# Nanobody mutations against an aconitase X swivel domain protein

The nanobody covers a surface of strand, loop and helix on an aconitase X swivel domain-containing protein from Phyllobacteriaceae. The surface mixes nonpolar side chains, acidic groups and exposed backbone. All structures and binding effects described here are computed, not measured.

Target sequence: MTPSDVRTTGVDVLVPGQCCGKPMQIEPLSFWGGFDSSDGRVIDRFHPAHTISLTGHILFMAHARGSSSGASVLAEAIRLRTAPAAFCLLQRDAIIAIGAMVAQRLYALPCPVLVFRDADRWSDLATQNRLRIDATPDGVDIEA

Starting nanobody: EVQLVESGGGLVQAGGSLRLSCVASGIPIGYHKLAWYRQPPGNERDWVATILYDKTRYADSVKGRFTVSRDNAKNTLYLQMNSLEPEDTATYYCWDNNYDIWGQGTLVTVSS

Predicted complex (target, then binder):
Amino acid sequence: MTPSDVRTTGVDVLVPGQCCGKPMQIEPLSFWGGFDSSDGRVIDRFHPAHTISLTGHILFMAHARGSSSGASVLAEAIRLRTAPAAFCLLQRDAIIAIGAMVAQRLYALPCPVLVFRDADRWSDLATQNRLRIDATPDGVDIEA
Amino acid sequence: EVQLVESGGGLVQAGGSLRLSCVASGIPIGYHKLAWYRQPPGNERDWVATILYDKTRYADSVKGRFTVSRDNAKNTLYLQMNSLEPEDTATYYCWDNNYDIWGQGTLVTVSS
């Protein structure tokens, strides 16, 4: 039991990786049609985050919306370094996970994807000023 | 133009209360992570409180005395400050995390 032994329980790692960034919570977004991979901004004019840059943020979103084409948009955004630094979800999401896994495999660029089983912990972490995430296939360490 | 404007600062005796307001214009703030910071004279800006949806978080030094809230219909963030101490003397700033913008600040002076 050391600093490295304190794992965040109740969190599943869909895609491992490391990052630091500011948490930002948004309503569910479709990356297909709602996000511009070229500049990292929300382009869905009906979304509350319309025009806001997601680039480099640790994104708190309950789940994604939209079609499987969102995976390719996310992978491209990771390649261009315009994507969120990480995803913190409340539901498993194949679109986000596949996009991040493809980018990791093709470009060696990290974008951890986590699923929280405890919505209160998820909400509390979203309020933090900055987070560090260290996610491995065996578990995750999240520090404020 | 996108602006945050703080108000409600002033001189208050120790043990007193003040309510600060931060009115946002040019942006809707209802879904944003919003915070209050304060800068004591001659010191760095310190985090005070954060609100995101229905969740709040407070610095240990103000917990139990300060309450952050917002009124989305008025596009306004509030800080209710109770049981004020001389150490709370500072310029108070609001901050919108999503846009990374700051207000100009409002001065609170707590006399002993």

Each design is compared with its parent, the best design up to that point. Residues are numbered sequentially along each chain, not by an antibody scheme, and all mutations are in the binder.

## K55R

In CDR2, Lys55 forms salt bridges with target Asp120 and Asp124 and rests against Ser123. Arginine is predicted to be harmless but no improvement, so the parent stays. Arg55 keeps the Asp120 and Ser123 contacts without the Asp124 bridge, while binder Trp95 meets target Lys22. Either positive side chain seems to suit this acidic helix.

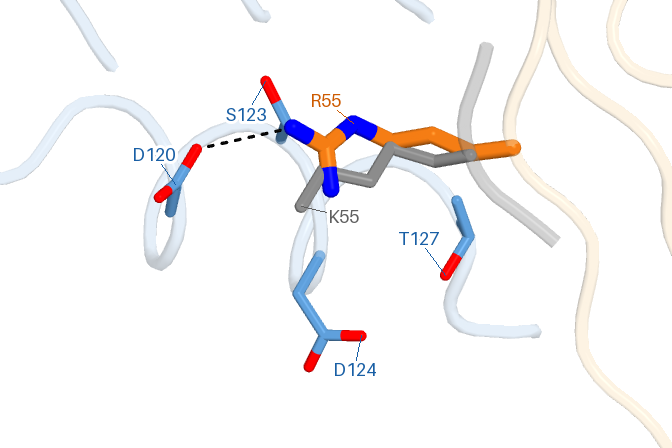
K55R beside target Asp120, Ser123, Asp124 and Thr127, with the old side chain gray, the new one orange and target residues blue. These views use one predicted model apiece and draw its polar contacts as dashes; the description keeps to bonds found in a majority of the models.

## L52H/R57N/Y99L

Leu52 of CDR2 lies against target Gln25, Ala126 and Thr127. Arg57, also in CDR2, hydrogen-bonds to target Thr127 and Asn129, and Tyr99 of CDR3 bonds to target Thr51 and touches Ile52. The design ranks far lower and is dropped. It has no reliable placement on the target, possibly because the shorter residues at 57 and 99 cannot supply those bonds.

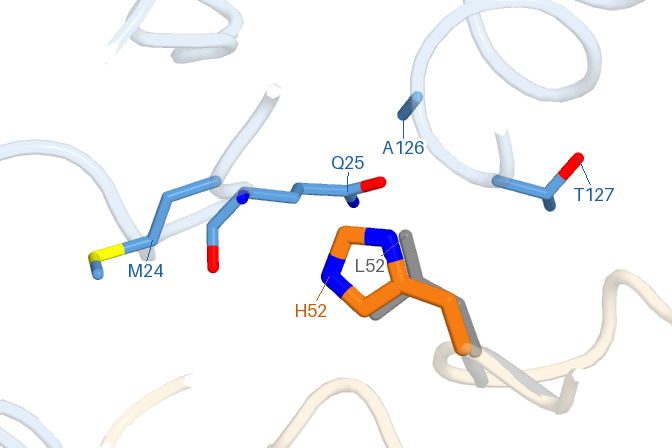
L52H overlaid on the parent's pose, near target Met24, Gln25, Ala126 and Thr127.

## Y53L/K55H

Tyr53 of CDR2 leans on target Gln25 and hydrogen-bonds to Glu27, while Lys55 pairs with the target's helix aspartates. Predicted binding is much weaker, and neither mutation is kept. No clear binding mode emerges. Leucine lacks a hydroxyl and histidine is mostly neutral, so both links to acidic residues probably suffer.

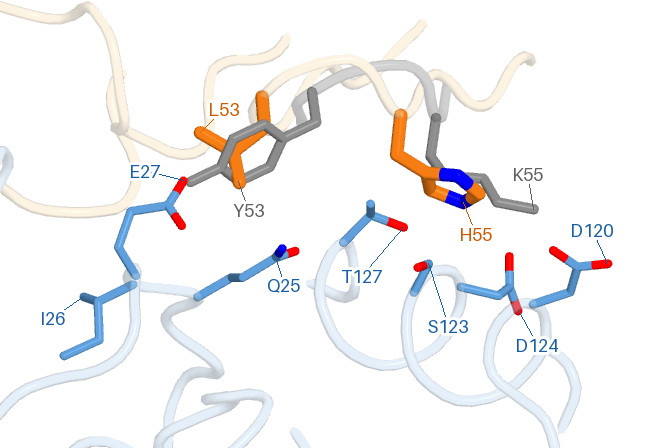
Y53L/K55H with target Gln25, Glu27, Asp120, Ser123 and Asp124.

## Y31I/Y99R

Tyr31 of CDR1 contacts target Glu27 and Pro48, and Tyr99 engages target Thr51 and Ile52. This design is superior by the score and becomes the parent. Ile31 retains only Pro48, whereas Arg99 keeps tyrosine's partners and adds a hydrogen bond to the backbone of target His50. Binder Arg57 also bonds to target Gln128, and binder Trp95 meets target Lys22. Arginine's flexible reach may suit the target loop, though this design cannot separate the mutations.

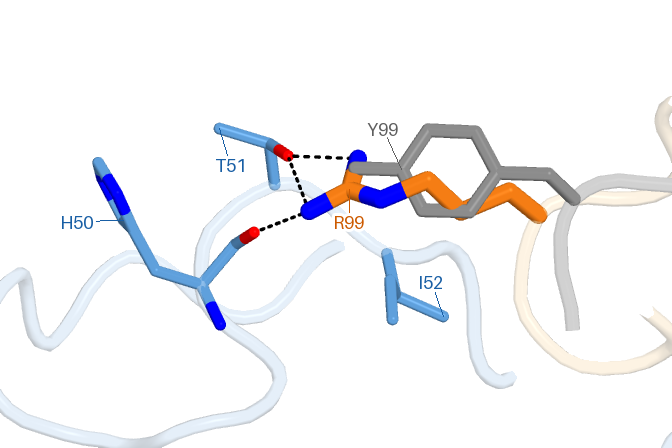
Y99R beside target His50, Thr51 and Ile52.

## H32D/L52R/R99L

His32 of CDR1 only grazes target Ile52, Leu52 sits on target Ala126 and Thr127, and Arg99 bonds to target His50 and Thr51. The combination is predicted to be very harmful and is discarded. Its position on the target is uncertain. Crowding a charge into leucine's place or losing the bonds at 99 could be responsible.

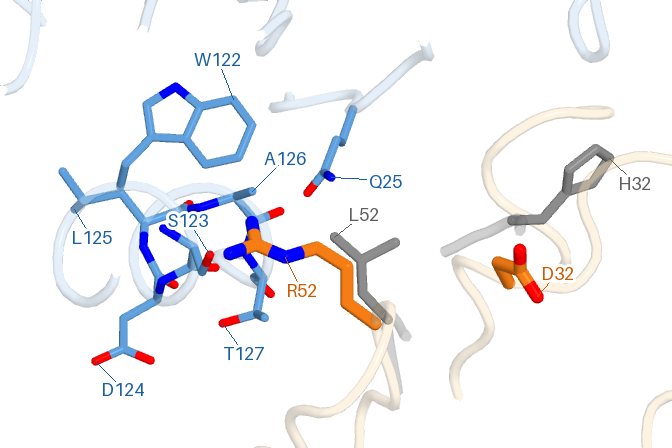
H32D/L52R overlaid on the parent's pose, with target Gln25 and Trp122 through Thr127.

## N97F

Asn97 of CDR3 hydrogen-bonds to the backbone of target Pro23. With phenylalanine, the design is expected to be a far weaker binder, and the parent stands. No dependable complex is predicted. The ring cannot make that bond and may be too bulky so close to the target strand.

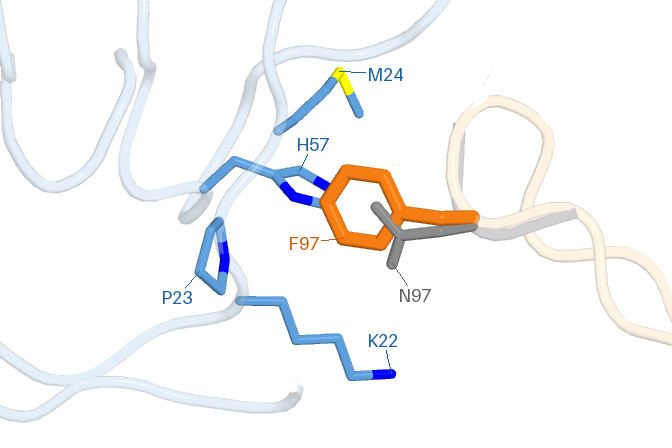
N97F overlaid on the parent's pose, near target Lys22, Pro23, Met24 and His57.

## K55T/R57N

In this parent, Lys55 touches target Ser123 and pairs with Asp124, while Arg57 bonds to target Thr127 and Gln128. The design is far inferior by the score and is set aside. It finds no convincing fit, plausibly because short, neutral side chains lack the reach and charge to hold the helix and the loop after it.

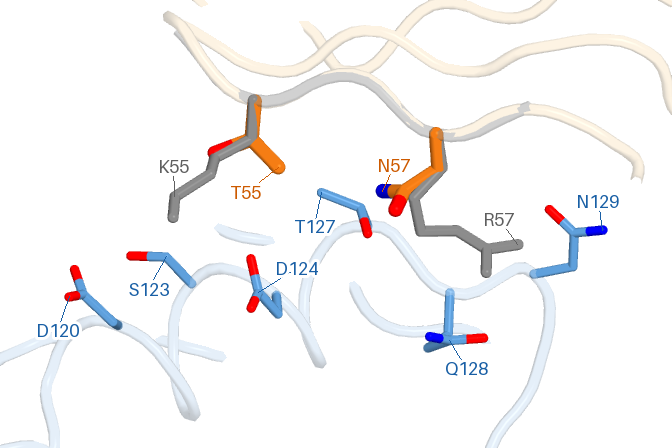
K55T/R57N overlaid on the parent's pose, with target Ser123, Asp124, Thr127 and Gln128.

## I31Y/Y53Q/N97L

Ile31 touches target Pro48, Tyr53 engages target Gln25 and Glu27, and Asn97 bonds to target Pro23. The design ranks much lower and is not carried forward. Its bound geometry is unresolved. The starting design accommodates Tyr31, so suspicion falls on the lost ring at 53 or the nonpolar residue at 97.

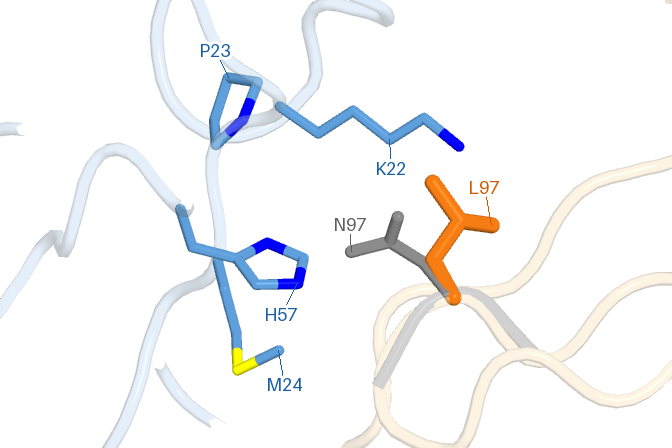
N97L overlaid on the parent's pose, near target Lys22, Pro23, Met24 and His57.

## N98W

Asn98 of CDR3 rests against target Met24. Predicted binding is stronger with tryptophan, and this design becomes the parent. Trp98 spreads across target Met24, Ile26, Pro48, Ala49 and Ile52, so the likely gain is burial of a nonpolar patch too broad for asparagine. The improvement comes even though binder Arg57, Trp95 and Asn97 respectively lose a bond to target Gln128, contact with Lys22 and a bond to Pro23.

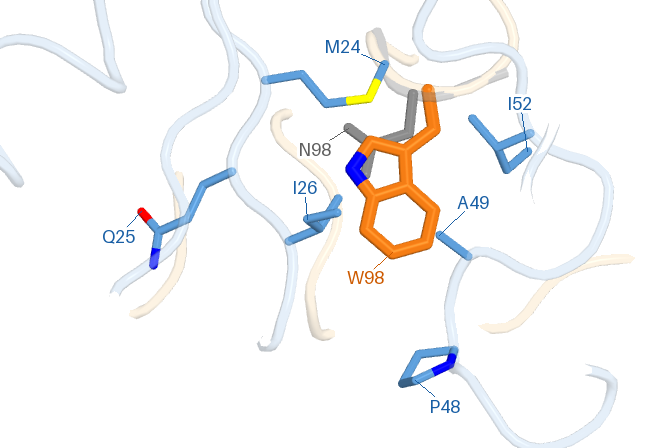
N98W among target Met24, Gln25, Ile26, Pro48, Ala49 and Ile52.

## R57N/N97D

Arg57 now bonds to target Thr127 and Asn129, while Asn97 merely brushes target Pro23, Met24 and His57. The pair is predicted to be very harmful and is dropped. No trustworthy placement results. Lost reach at 57 and an unpaired negative charge at 97 are both possible causes.

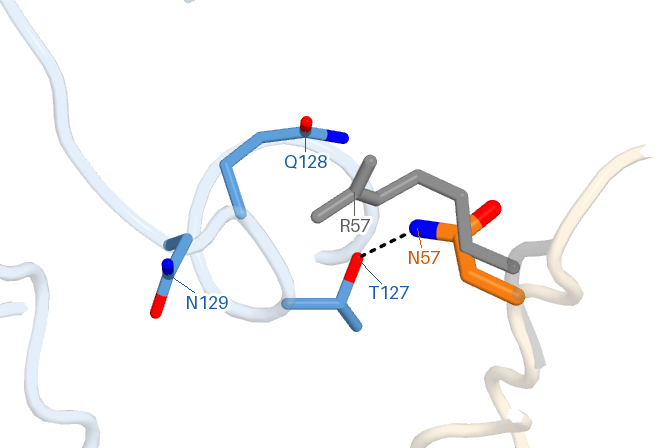
R57N beside target Thr127, Gln128 and Asn129.

## W98Y/R99K

Trp98 covers the nonpolar patch, and Arg99 now just lies against target Ile52. The design ranks lower, so the parent stays. Tyr98 bonds to the backbone of target Gln25 but keeps only Met24 from the patch, and Lys99 has no lasting contact. Target Asn129 gains a bond from binder Tyr37 but loses binder Trp47 and Arg57, and binder Leu52 leaves target Gln25. Poorer coverage by the smaller ring probably contributes.

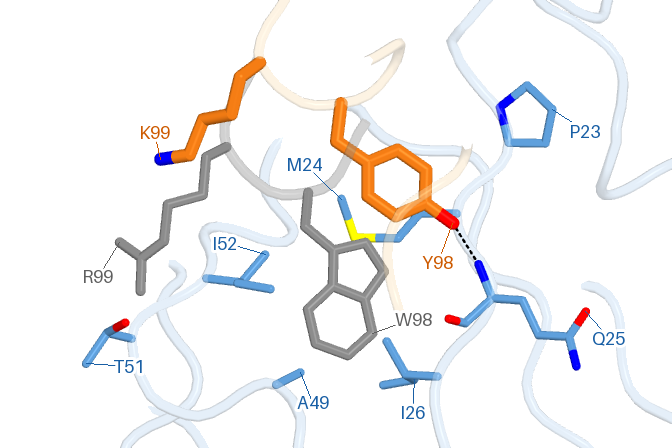
W98Y/R99K with target Met24, Gln25, Ile26, Ala49 and Ile52.

## K33R/L52Y/R99L

Lys33 of CDR1 hydrogen-bonds to the target backbone at Pro23, Ala126 and Gln128. Leu52 fits against target Gln25, Ala126 and Thr127, and Arg99 against target Ile52. The design is expected to be a much weaker binder and is discarded. It has no well-defined bound arrangement, perhaps because larger residues at 33 and 52 crowd the junction of strand and helix.

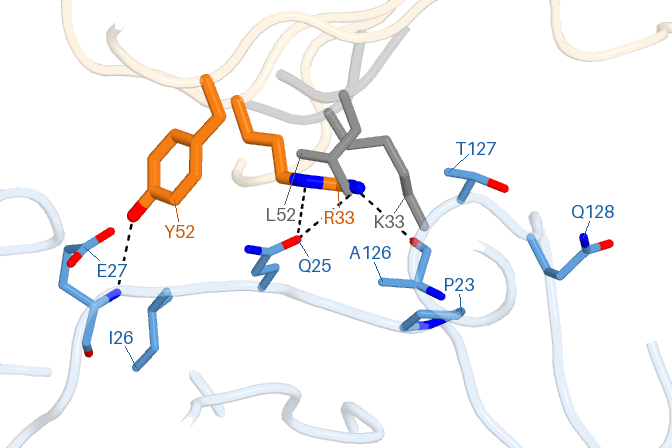
K33R/L52Y with target Pro23, Gln25, Ala126, Thr127 and Gln128.

## G30K/I31Y/H32V

In CDR1, Gly30 and His32 make no persistent target contact, and Ile31 touches target Pro48. Together the mutations are predicted to be helpful, and all pass into the new parent. Tyr31 regains target Glu27 alongside Pro48, while binder Asn97 and Trp98 bond to the target backbone at Pro23 and Gln25, respectively. Lys30 and Val32 find no steady partner, so contacts do not explain any part they play.

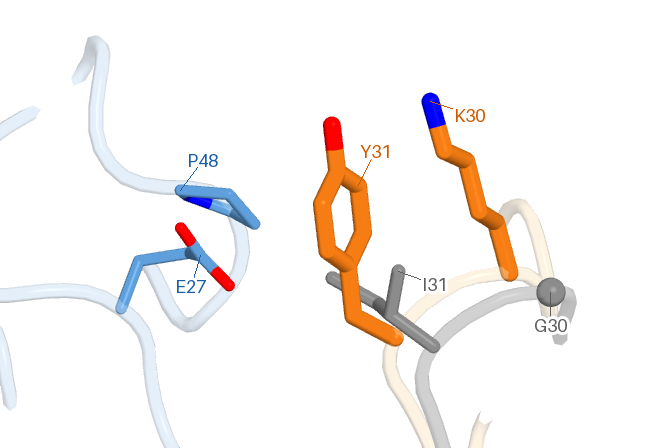
G30K/I31Y with target Glu27 and Pro48.

## R57Y/N97Q

Arg57 runs along target Thr127 and Gln128, bonding to Thr127 and Asn129, and Asn97 bonds to target Pro23. Predicted binding is far weaker, and the parent is retained. The complex cannot be modelled with confidence. Tyrosine probably cannot reproduce arginine's spread of hydrogen bonds, and glutamine may be too long at 97.

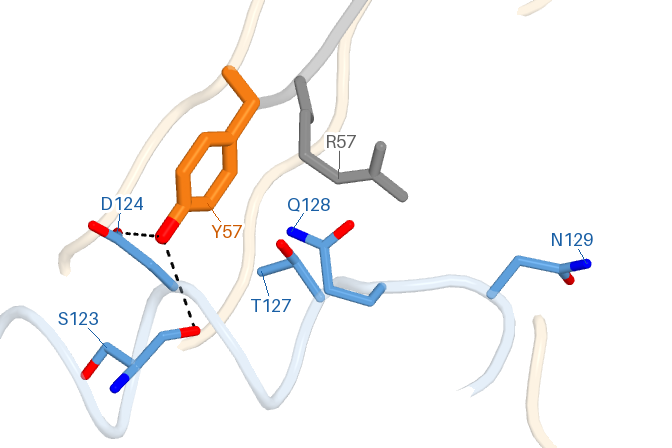
R57Y near target Ser123, Asp124, Thr127, Gln128 and Asn129.

## R57Y/N97G

Tyrosine again replaces Arg57 beside target Thr127 through Asn129, and glycine removes the Asn97 side chain beside target Pro23. The design is far inferior by the score and is dropped. Again no reliable binding mode appears. Similar losses with such different residues at 97 point toward R57Y, although position 97 may simply tolerate neither.

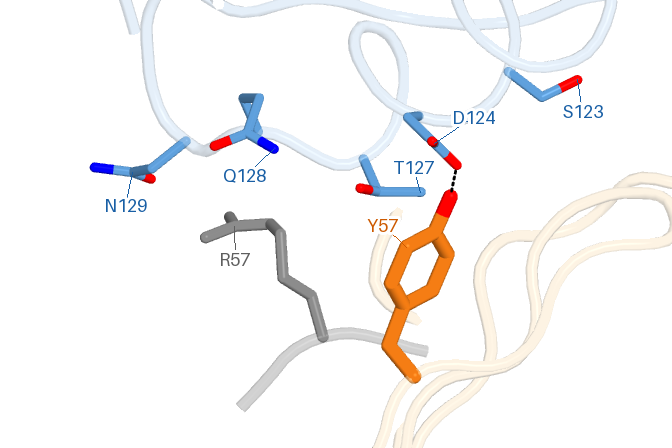
R57Y with target Ser123, Asp124 and Thr127 through Asn129.

## R99I

Arg99 lies against target Ile52. With isoleucine the design ranks lower, so arginine stays. Ile99 still touches Ile52, but binder Trp98 loses its bond to the backbone of target Gln25. The branched side chain may shift CDR3, or arginine's charge may help near this acidic target.

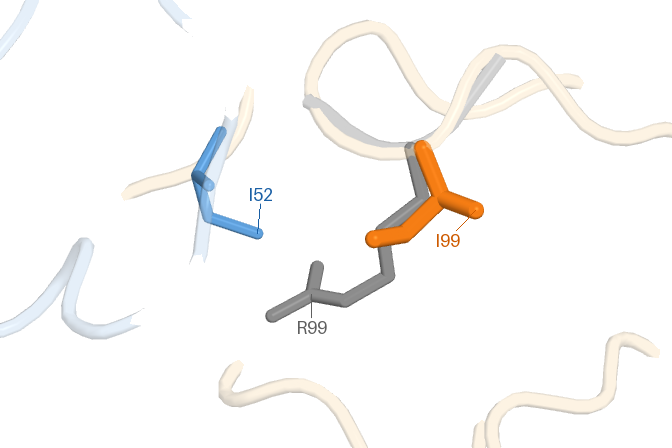
R99I beside target Ile52.

## G30K/H32V/N98W/Y99R

The best design comes from the G30K/I31Y/H32V step. Because Tyr31 is restored, it differs from the start by G30K/H32V/N98W/Y99R. It ranks far higher than the start, and its interface is predicted with confidence.

Final nanobody: EVQLVESGGGLVQAGGSLRLSCVASGIPIKYVKLAWYRQPPGNERDWVATILYDKTRYADSVKGRFTVSRDNAKNTLYLQMNSLEPEDTATYYCWDNWRDIWGQGTLVTVSS

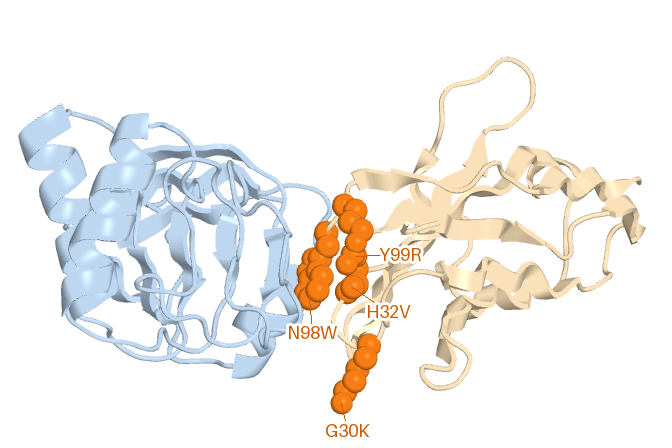
The final complex, with the target pale blue, the binder pale orange and side chains that differ from the start as orange spheres.

## What this target wants from a binder

The predictions favor a large aromatic side chain at binder position 98, where tryptophan covers target Met24, Ile26, Pro48, Ala49 and Ile52. Single mutations on either side favor small, polar Asn97 over phenylalanine and long, charged Arg99 over isoleucine.

The favored designs also keep long, positive hydrogen-bond donors: Lys33 for exposed target backbone, lysine or arginine at 55 for the acidic helix, and Arg57 for target Thr127 through Asn129. Binder Leu52 supplies compact nonpolar packing between strand and helix, while Tyr31 and Tyr53 place rings around target Glu27. In the final model, binder Trp47 and Thr50 touch target Asn129 and Thr127, respectively, and binder Asp100 forms a salt bridge with target Lys22.

The predictions disfavor a bulky ring at 97, the smaller Tyr98 and Lys99 pair, and every design that replaces Lys33, Leu52, Tyr53 or Arg57. Those residues change only alongside others, so their individual importance remains an inference.